# Fitting a nanobody to a bacterial C_GCAxxG_C_C family protein

The starting design is a nanobody that sits against loops and helices of its target, a bacterial C_GCAxxG_C_C family protein. All structures and binding outcomes here are computational estimates, and none has been measured.

Target: MTKTEKALENFGNYNCCQVIINAFAEELNLNMDTALKISSGFGGGMTKAEVCGAVSGACMAISLKHGSADWENLESKEKVKKSVNKFMNEFIEKHGSCTCKGLLGYDKSTEEGAKIIKEKELGEKLCPGFIESAIKIAEDII

Starting binder: EVQLVESGGGVVQPGGSLRLSCVASRIDFRLEISAWYRQTPGNQRDWLATIEDKDRTDYADSVKGRFTVSRDNAKNTVYLQMNSLRPEDTALYYCRDVLKNYWGQGTLVTVSS

Numbering runs sequentially along each chain, without an antibody scheme. The binder's framework residues Tyr37, Gln44, Arg45 and Trp47 hydrogen-bond to the target's backbone between Gly96 and Gly105. CDR2 reaches target Tyr106, Glu119 and Lys120, while CDR3 rests against target Leu122, Lys125 and Leu126. Each step starts from the best design so far and is compared with it.

## The CDR2 and CDR3 contacts

Problem: Binder Glu52 touches target Tyr106 and forms a salt bridge with Lys120, while binder Arg96 hydrogen-bonds to the backbone of target Gly102 and Leu103. What follows from changing glutamate 52 to tyrosine and arginine 96 to tyrosine?

Solution: The pair is predicted to diminish binding greatly and is dropped. No reliable pose emerges, so lost polar contacts are only a possible cause.

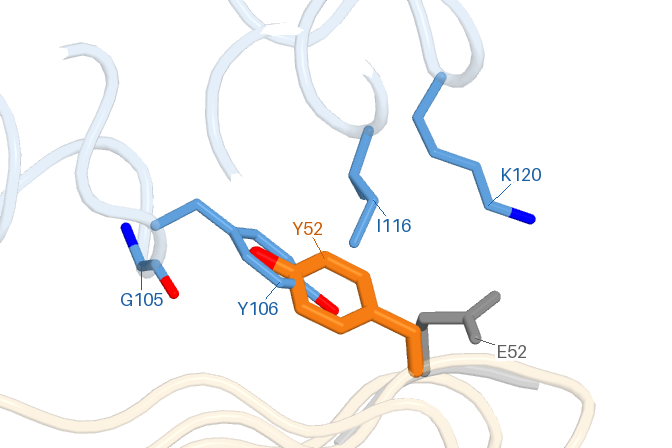
Glutamate 52 to tyrosine is overlaid on the earlier pose, with the old side chain gray, the new one orange, and target Gly105, Tyr106, Ile116 and Lys120 blue. In every panel, a dashed line is a polar contact in that particular model; the description keeps to bonds found in a majority of the models.

Problem: Binder Thr50 hydrogen-bonds to the backbone of target Gly105 and touches Tyr106, while binder Asn101 has no steady partner. What about threonine 50 to serine with asparagine 101 to glutamate?

Solution: This design is predicted to bind more tightly, and both changes carry forward. Ser50 keeps the backbone bond, and Glu101 hydrogen-bonds to target His95. Binder Glu52 also gains a backbone hydrogen bond with target Tyr106. Either change could be responsible.

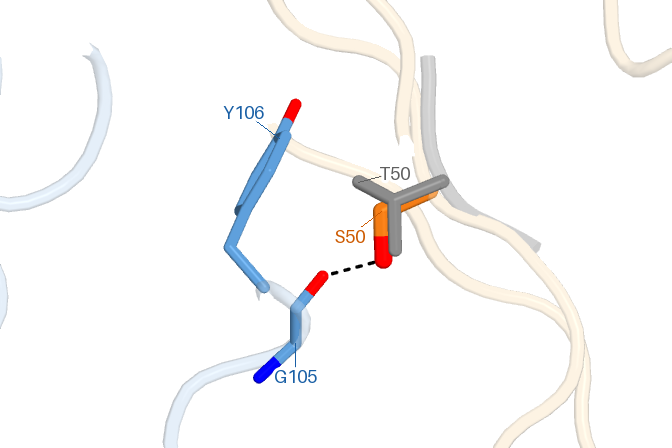
Threonine 50 to serine is shown beside target Gly105 and Tyr106.

Problem: Binder Ile51 grazes target Tyr106, and binder Leu99 lies against target Leu122, Lys125 and Leu126. How do isoleucine 51 to threonine and leucine 99 to methionine fare?

Solution: Predicted binding is essentially unchanged, and neither is kept. Both new residues retain the old contacts, suggesting that methionine can cover this largely hydrophobic patch much as leucine does.

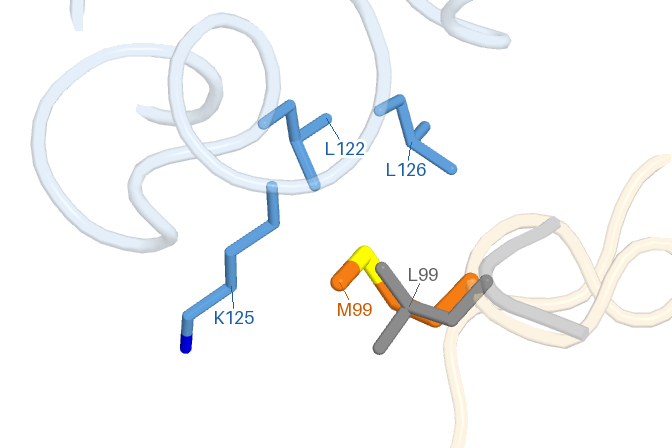
Leucine 99 to methionine is shown with target Leu122, Lys125 and Leu126.

## Along CDR2 and into CDR1

Problem: Binder Ser50 bonds to target Gly105, and binder Asp53 forms a salt bridge with target Lys120. What happens with serine 50 to methionine and aspartate 53 to glutamate?

Solution: By the model, the variant is far less likely to bind, and it is discarded. It cannot be placed confidently. Methionine lacks a hydroxyl and may crowd the target loop, though the longer acid could also contribute.

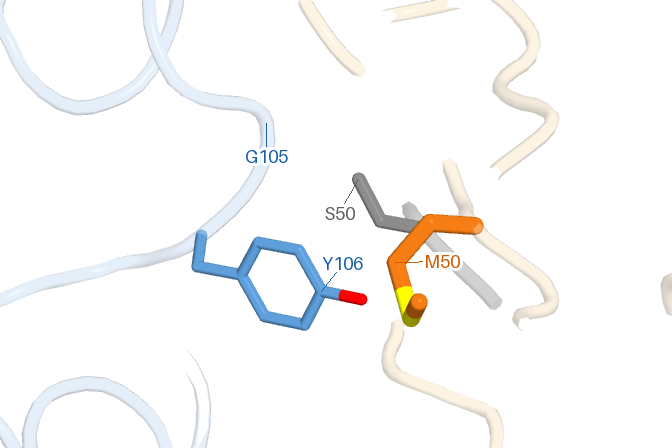
Serine 50 to methionine appears beside target Gly105 and Tyr106.

Problem: Binder Ser50 contacts target Gly105 and Tyr106, while binder Glu52 bonds with target Tyr106 and Lys120. What do serine 50 to threonine and glutamate 52 to aspartate do?

Solution: Together they are predicted to stabilize the complex, giving a new best design so far. Thr50 keeps the backbone bond, and Asp52 touches Lys120 without a salt bridge. Binder Glu101 trades its bond to target His95 for contact with Leu126. These contacts do not readily explain the gain.

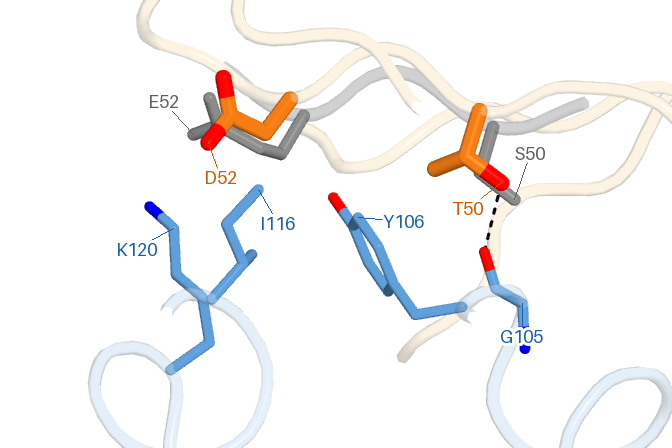
Glutamate 52 to aspartate and serine 50 to threonine appear with target Gly105, Tyr106, Ile116 and Lys120.

Problem: Binder Asp53 pairs with target Lys120. What is the effect of aspartate 53 to valine?

Solution: The variant is predicted to bind much more weakly, so Asp53 stays. Valine hardly reaches the lysine. The lost salt bridge is the likely cause, and a renewed bond from binder Glu101 to target His95 does not compensate.

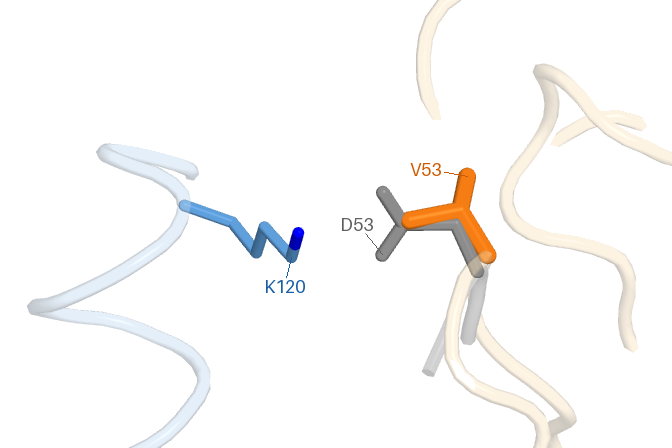
Aspartate 53 to valine is drawn near target Lys120.

Problem: Binder Thr57 makes no lasting contact with the target. What comes of threonine 57 to isoleucine?

Solution: The change is predicted to boost binding and is kept. Ile57 has no steady partner either, so contacts offer no explanation. An effect on the shape of CDR2 is one possibility.

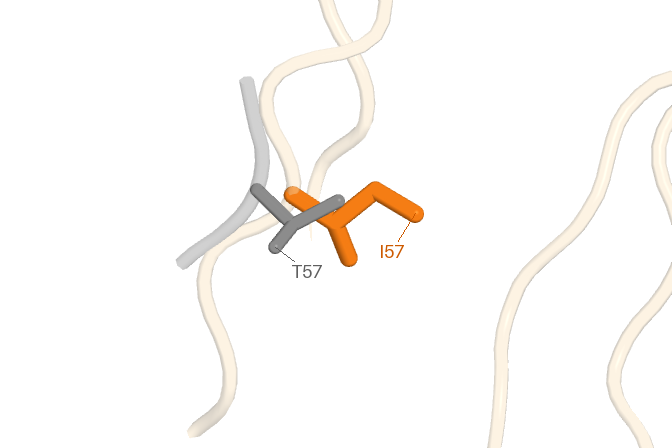
Threonine 57 to isoleucine is shown with no target residue close enough to draw.

Problem: Binder Ile33 touches target Tyr106 and Lys120. Binder Arg56 lies on target Ile116 and pairs with Glu119, close to the like charge of Lys120. What about isoleucine 33 to glutamate with arginine 56 to tyrosine?

Solution: The pair is predicted to destabilize the complex severely and is dropped. Glu33 bonds to target Tyr106 and Lys120, and Tyr56 touches target Tyr106, Glu112 and Ile116. Losing the Glu119 salt bridge or partly burying a new charge may outweigh these contacts.

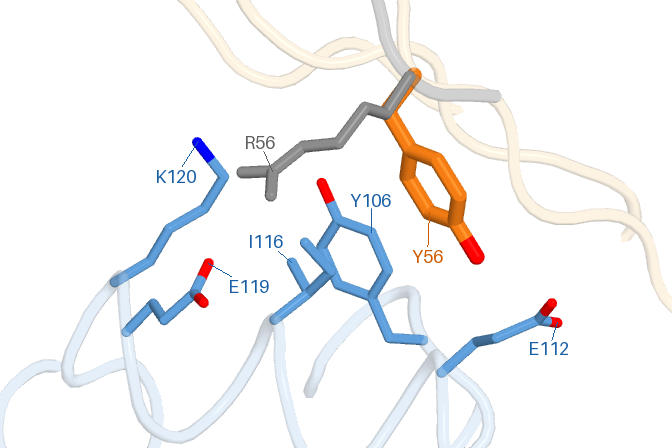
Arginine 56 to tyrosine appears among target Tyr106, Glu112, Ile116, Glu119 and Lys120.

## The target backbone from Gly102 to Tyr106

Problem: Binder Thr50 bonds to target Gly105 and rests against Tyr106. How does threonine 50 to tryptophan fare?

Solution: Binding becomes far less likely, by the model, and Thr50 stays. No dependable pose is found, plausibly because the large ring cannot fit so near the target's backbone.

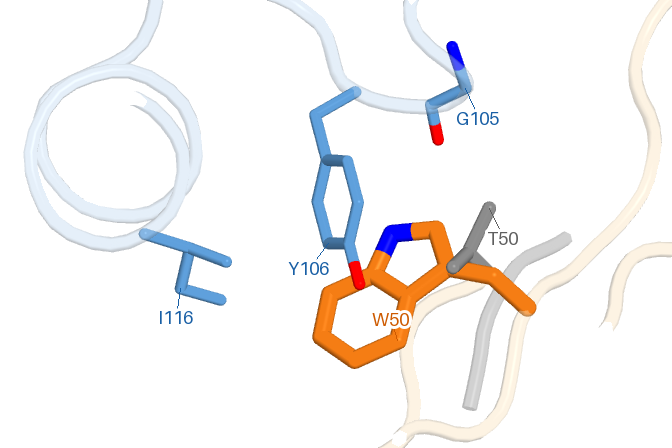
Threonine 50 to tryptophan is shown with target Gly105, Tyr106 and Ile116.

Problem: Starting from those same contacts, what does threonine 50 to isoleucine do?

Solution: It is predicted to diminish binding sharply and is not kept. Ile50 touches target Gly105 and Tyr106 without the hydrogen bond, and binder Trp47 and Asp58 lose contact with Tyr106. Since isoleucine branches like threonine, the missing hydroxyl or extra bulk probably matters.

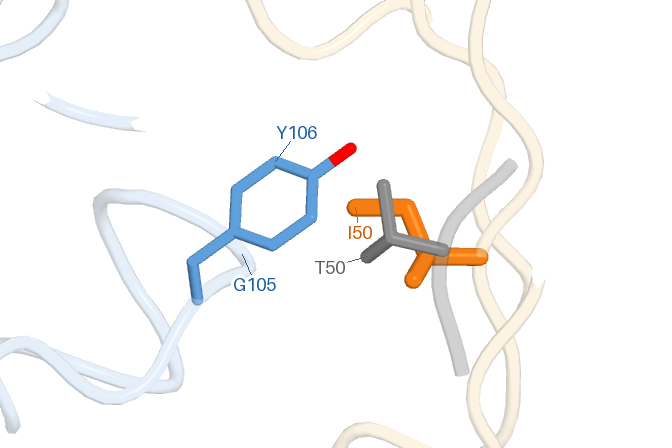
Threonine 50 to isoleucine is drawn beside target Gly105 and Tyr106.

Problem: Binder Arg96 hydrogen-bonds to the backbone of target Gly102 and Leu103. What follows from arginine 96 to serine?

Solution: Much weaker binding is predicted, so Arg96 remains. Serine makes no steady contact, the pose shifts, and binder Tyr37 loses its hold on target Gly102, although binder Glu32 gains a salt bridge with target Lys120. Arginine's long reach seems to anchor the arrangement.

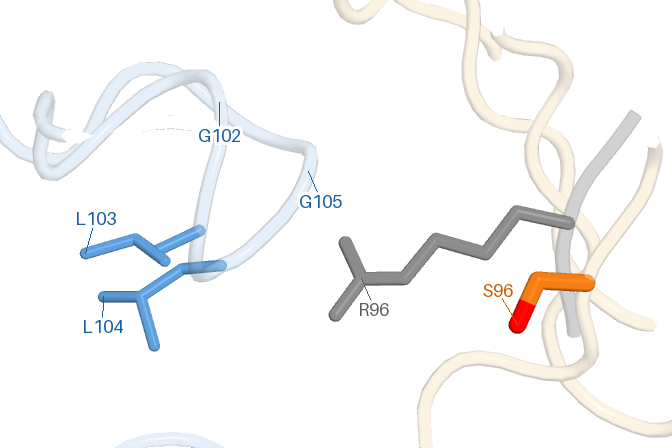
Arginine 96 to serine appears with target Gly102, Leu103, Leu104 and Gly105.

## Around target Tyr106 and Lys120

Problem: Binder Thr50 bonds to target Gly105, while binder Asp52 now only brushes target Tyr106, Ile116 and Lys120. What about threonine 50 to leucine with aspartate 52 to asparagine?

Solution: The model makes this variant far less likely to bind, and it is set aside. Its pose is uncertain. Leucine may share isoleucine's drawbacks, but removing the charge at 52 could matter too.

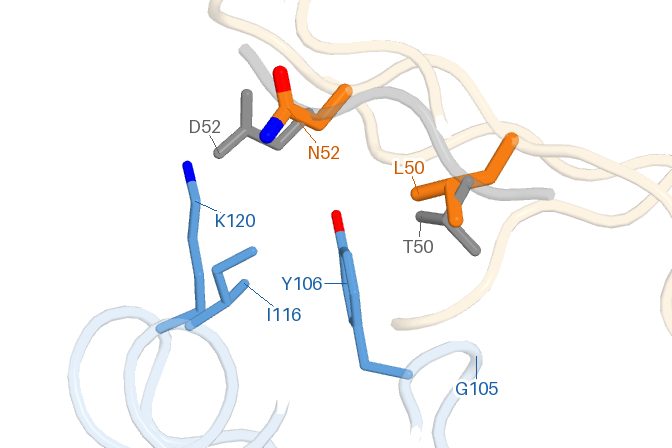
Threonine 50 to leucine and aspartate 52 to asparagine appear with target Gly105, Tyr106, Ile116 and Lys120.

Problem: Given those light contacts of binder Asp52, what does aspartate 52 to glutamate do alone?

Solution: The design is predicted to bind more weakly, so Asp52 stays. Glu52 forms a salt bridge with target Lys120, but binder Arg56 now lies near the like charge of target Lys115. The longer side chain may unsettle its neighbours enough to outweigh the bridge.

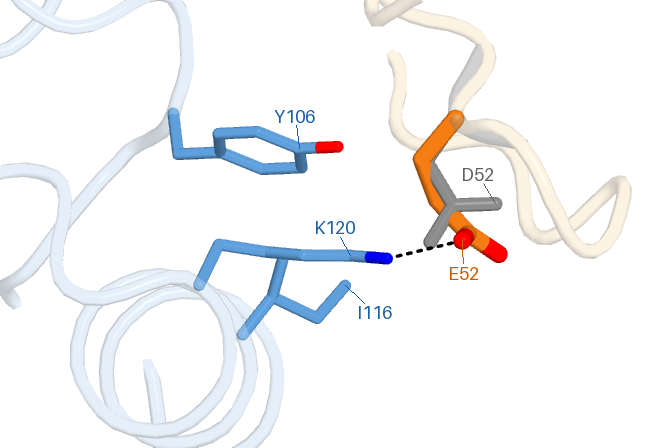
Aspartate 52 to glutamate is shown near target Tyr106, Ile116 and Lys120.

Problem: Binder Thr50 contacts target Gly105 and Tyr106, and binder Val98 skims target Leu104 and Leu126. What happens with threonine 50 to tryptophan and valine 98 to leucine?

Solution: The changes are predicted to destabilize the complex greatly, and both are dropped. No trustworthy pose results. Tryptophan does the same alone, so little can be inferred about Leu98.

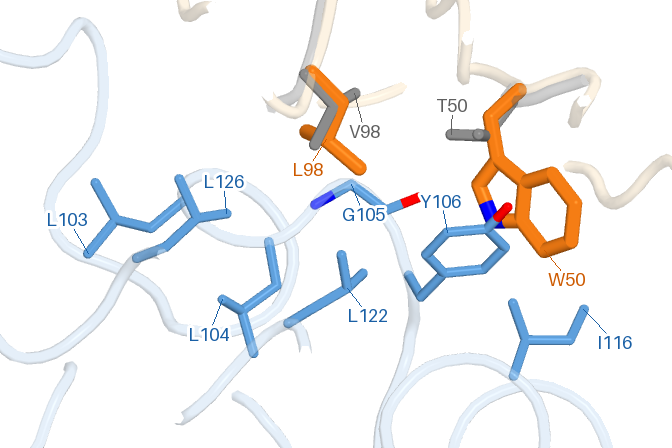
Threonine 50 to tryptophan and valine 98 to leucine are overlaid on the earlier pose near target Leu104, Gly105, Tyr106 and Leu126.

Problem: Binder Thr50 bonds to target Gly105, and binder Arg56 contacts target Ile116 and Glu119. How do threonine 50 to glycine and arginine 56 to histidine fare?

Solution: This variant is predicted to bind far more weakly and is discarded. Gly50 scarcely meets the loop. His56 touches target Ile116 and makes a backbone hydrogen bond with Tyr106, but lacks the Glu119 salt bridge. Either loss could account for the result.

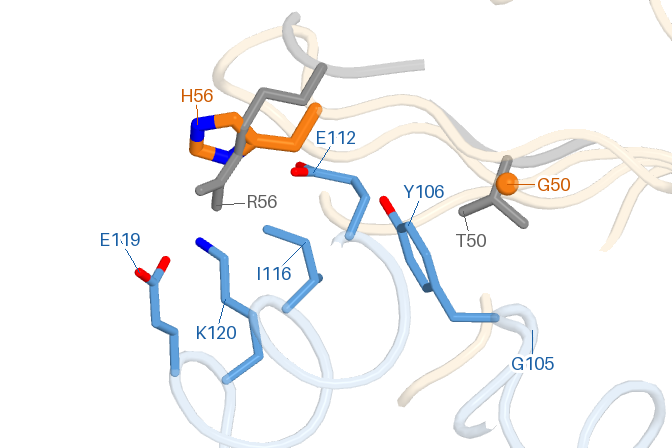
Arginine 56 to histidine and threonine 50 to glycine appear with target Gly105, Tyr106, Ile116 and Glu119.

## The whole interface

The best design overall carries glutamate 52 to aspartate, threonine 57 to isoleucine and asparagine 101 to glutamate. It is predicted to bind far more tightly than the start, with a confidently modelled interface.

Final binder: EVQLVESGGGVVQPGGSLRLSCVASRIDFRLEISAWYRQTPGNQRDWLATIDDKDRIDYADSVKGRFTVSRDNAKNTVYLQMNSLRPEDTALYYCRDVLKEYWGQGTLVTVSS

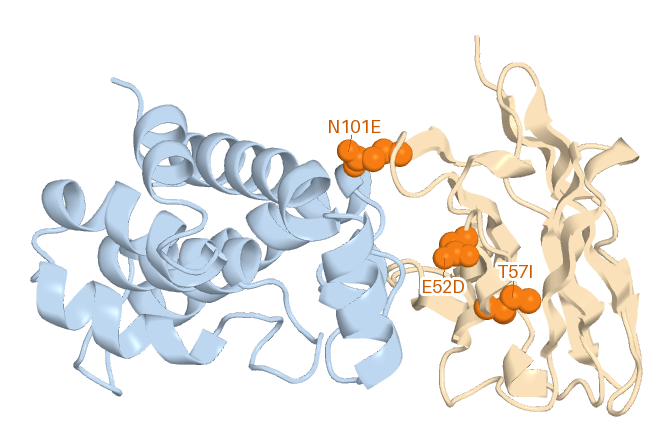
The final complex shows the target in pale blue and the binder in pale orange, with side chains that differ from the start as orange spheres.

The predictions favor a binder that hydrogen-bonds to this target's exposed backbone, using a long donor, arginine, at 96 and a small hydroxyl side chain, threonine or serine, at 50. Binder Tyr37, Gln44, Arg45 and Trp47 bond along the same stretch, though they are never varied.

Facing target Lys120, the predictions favor aspartate at binder position 53 and the shorter acid at 52. Binder Arg56 appears suited to target Glu119, but is only replaced alongside other changes. Isoleucine is favored at binder position 57, leucine or methionine serves at 99, and Glu101's own contribution remains unresolved.

The changes to avoid are bulky or nonpolar side chains at 50 and loss of the polar contacts at 53 or 96. An added salt bridge does not by itself mean tighter predicted binding.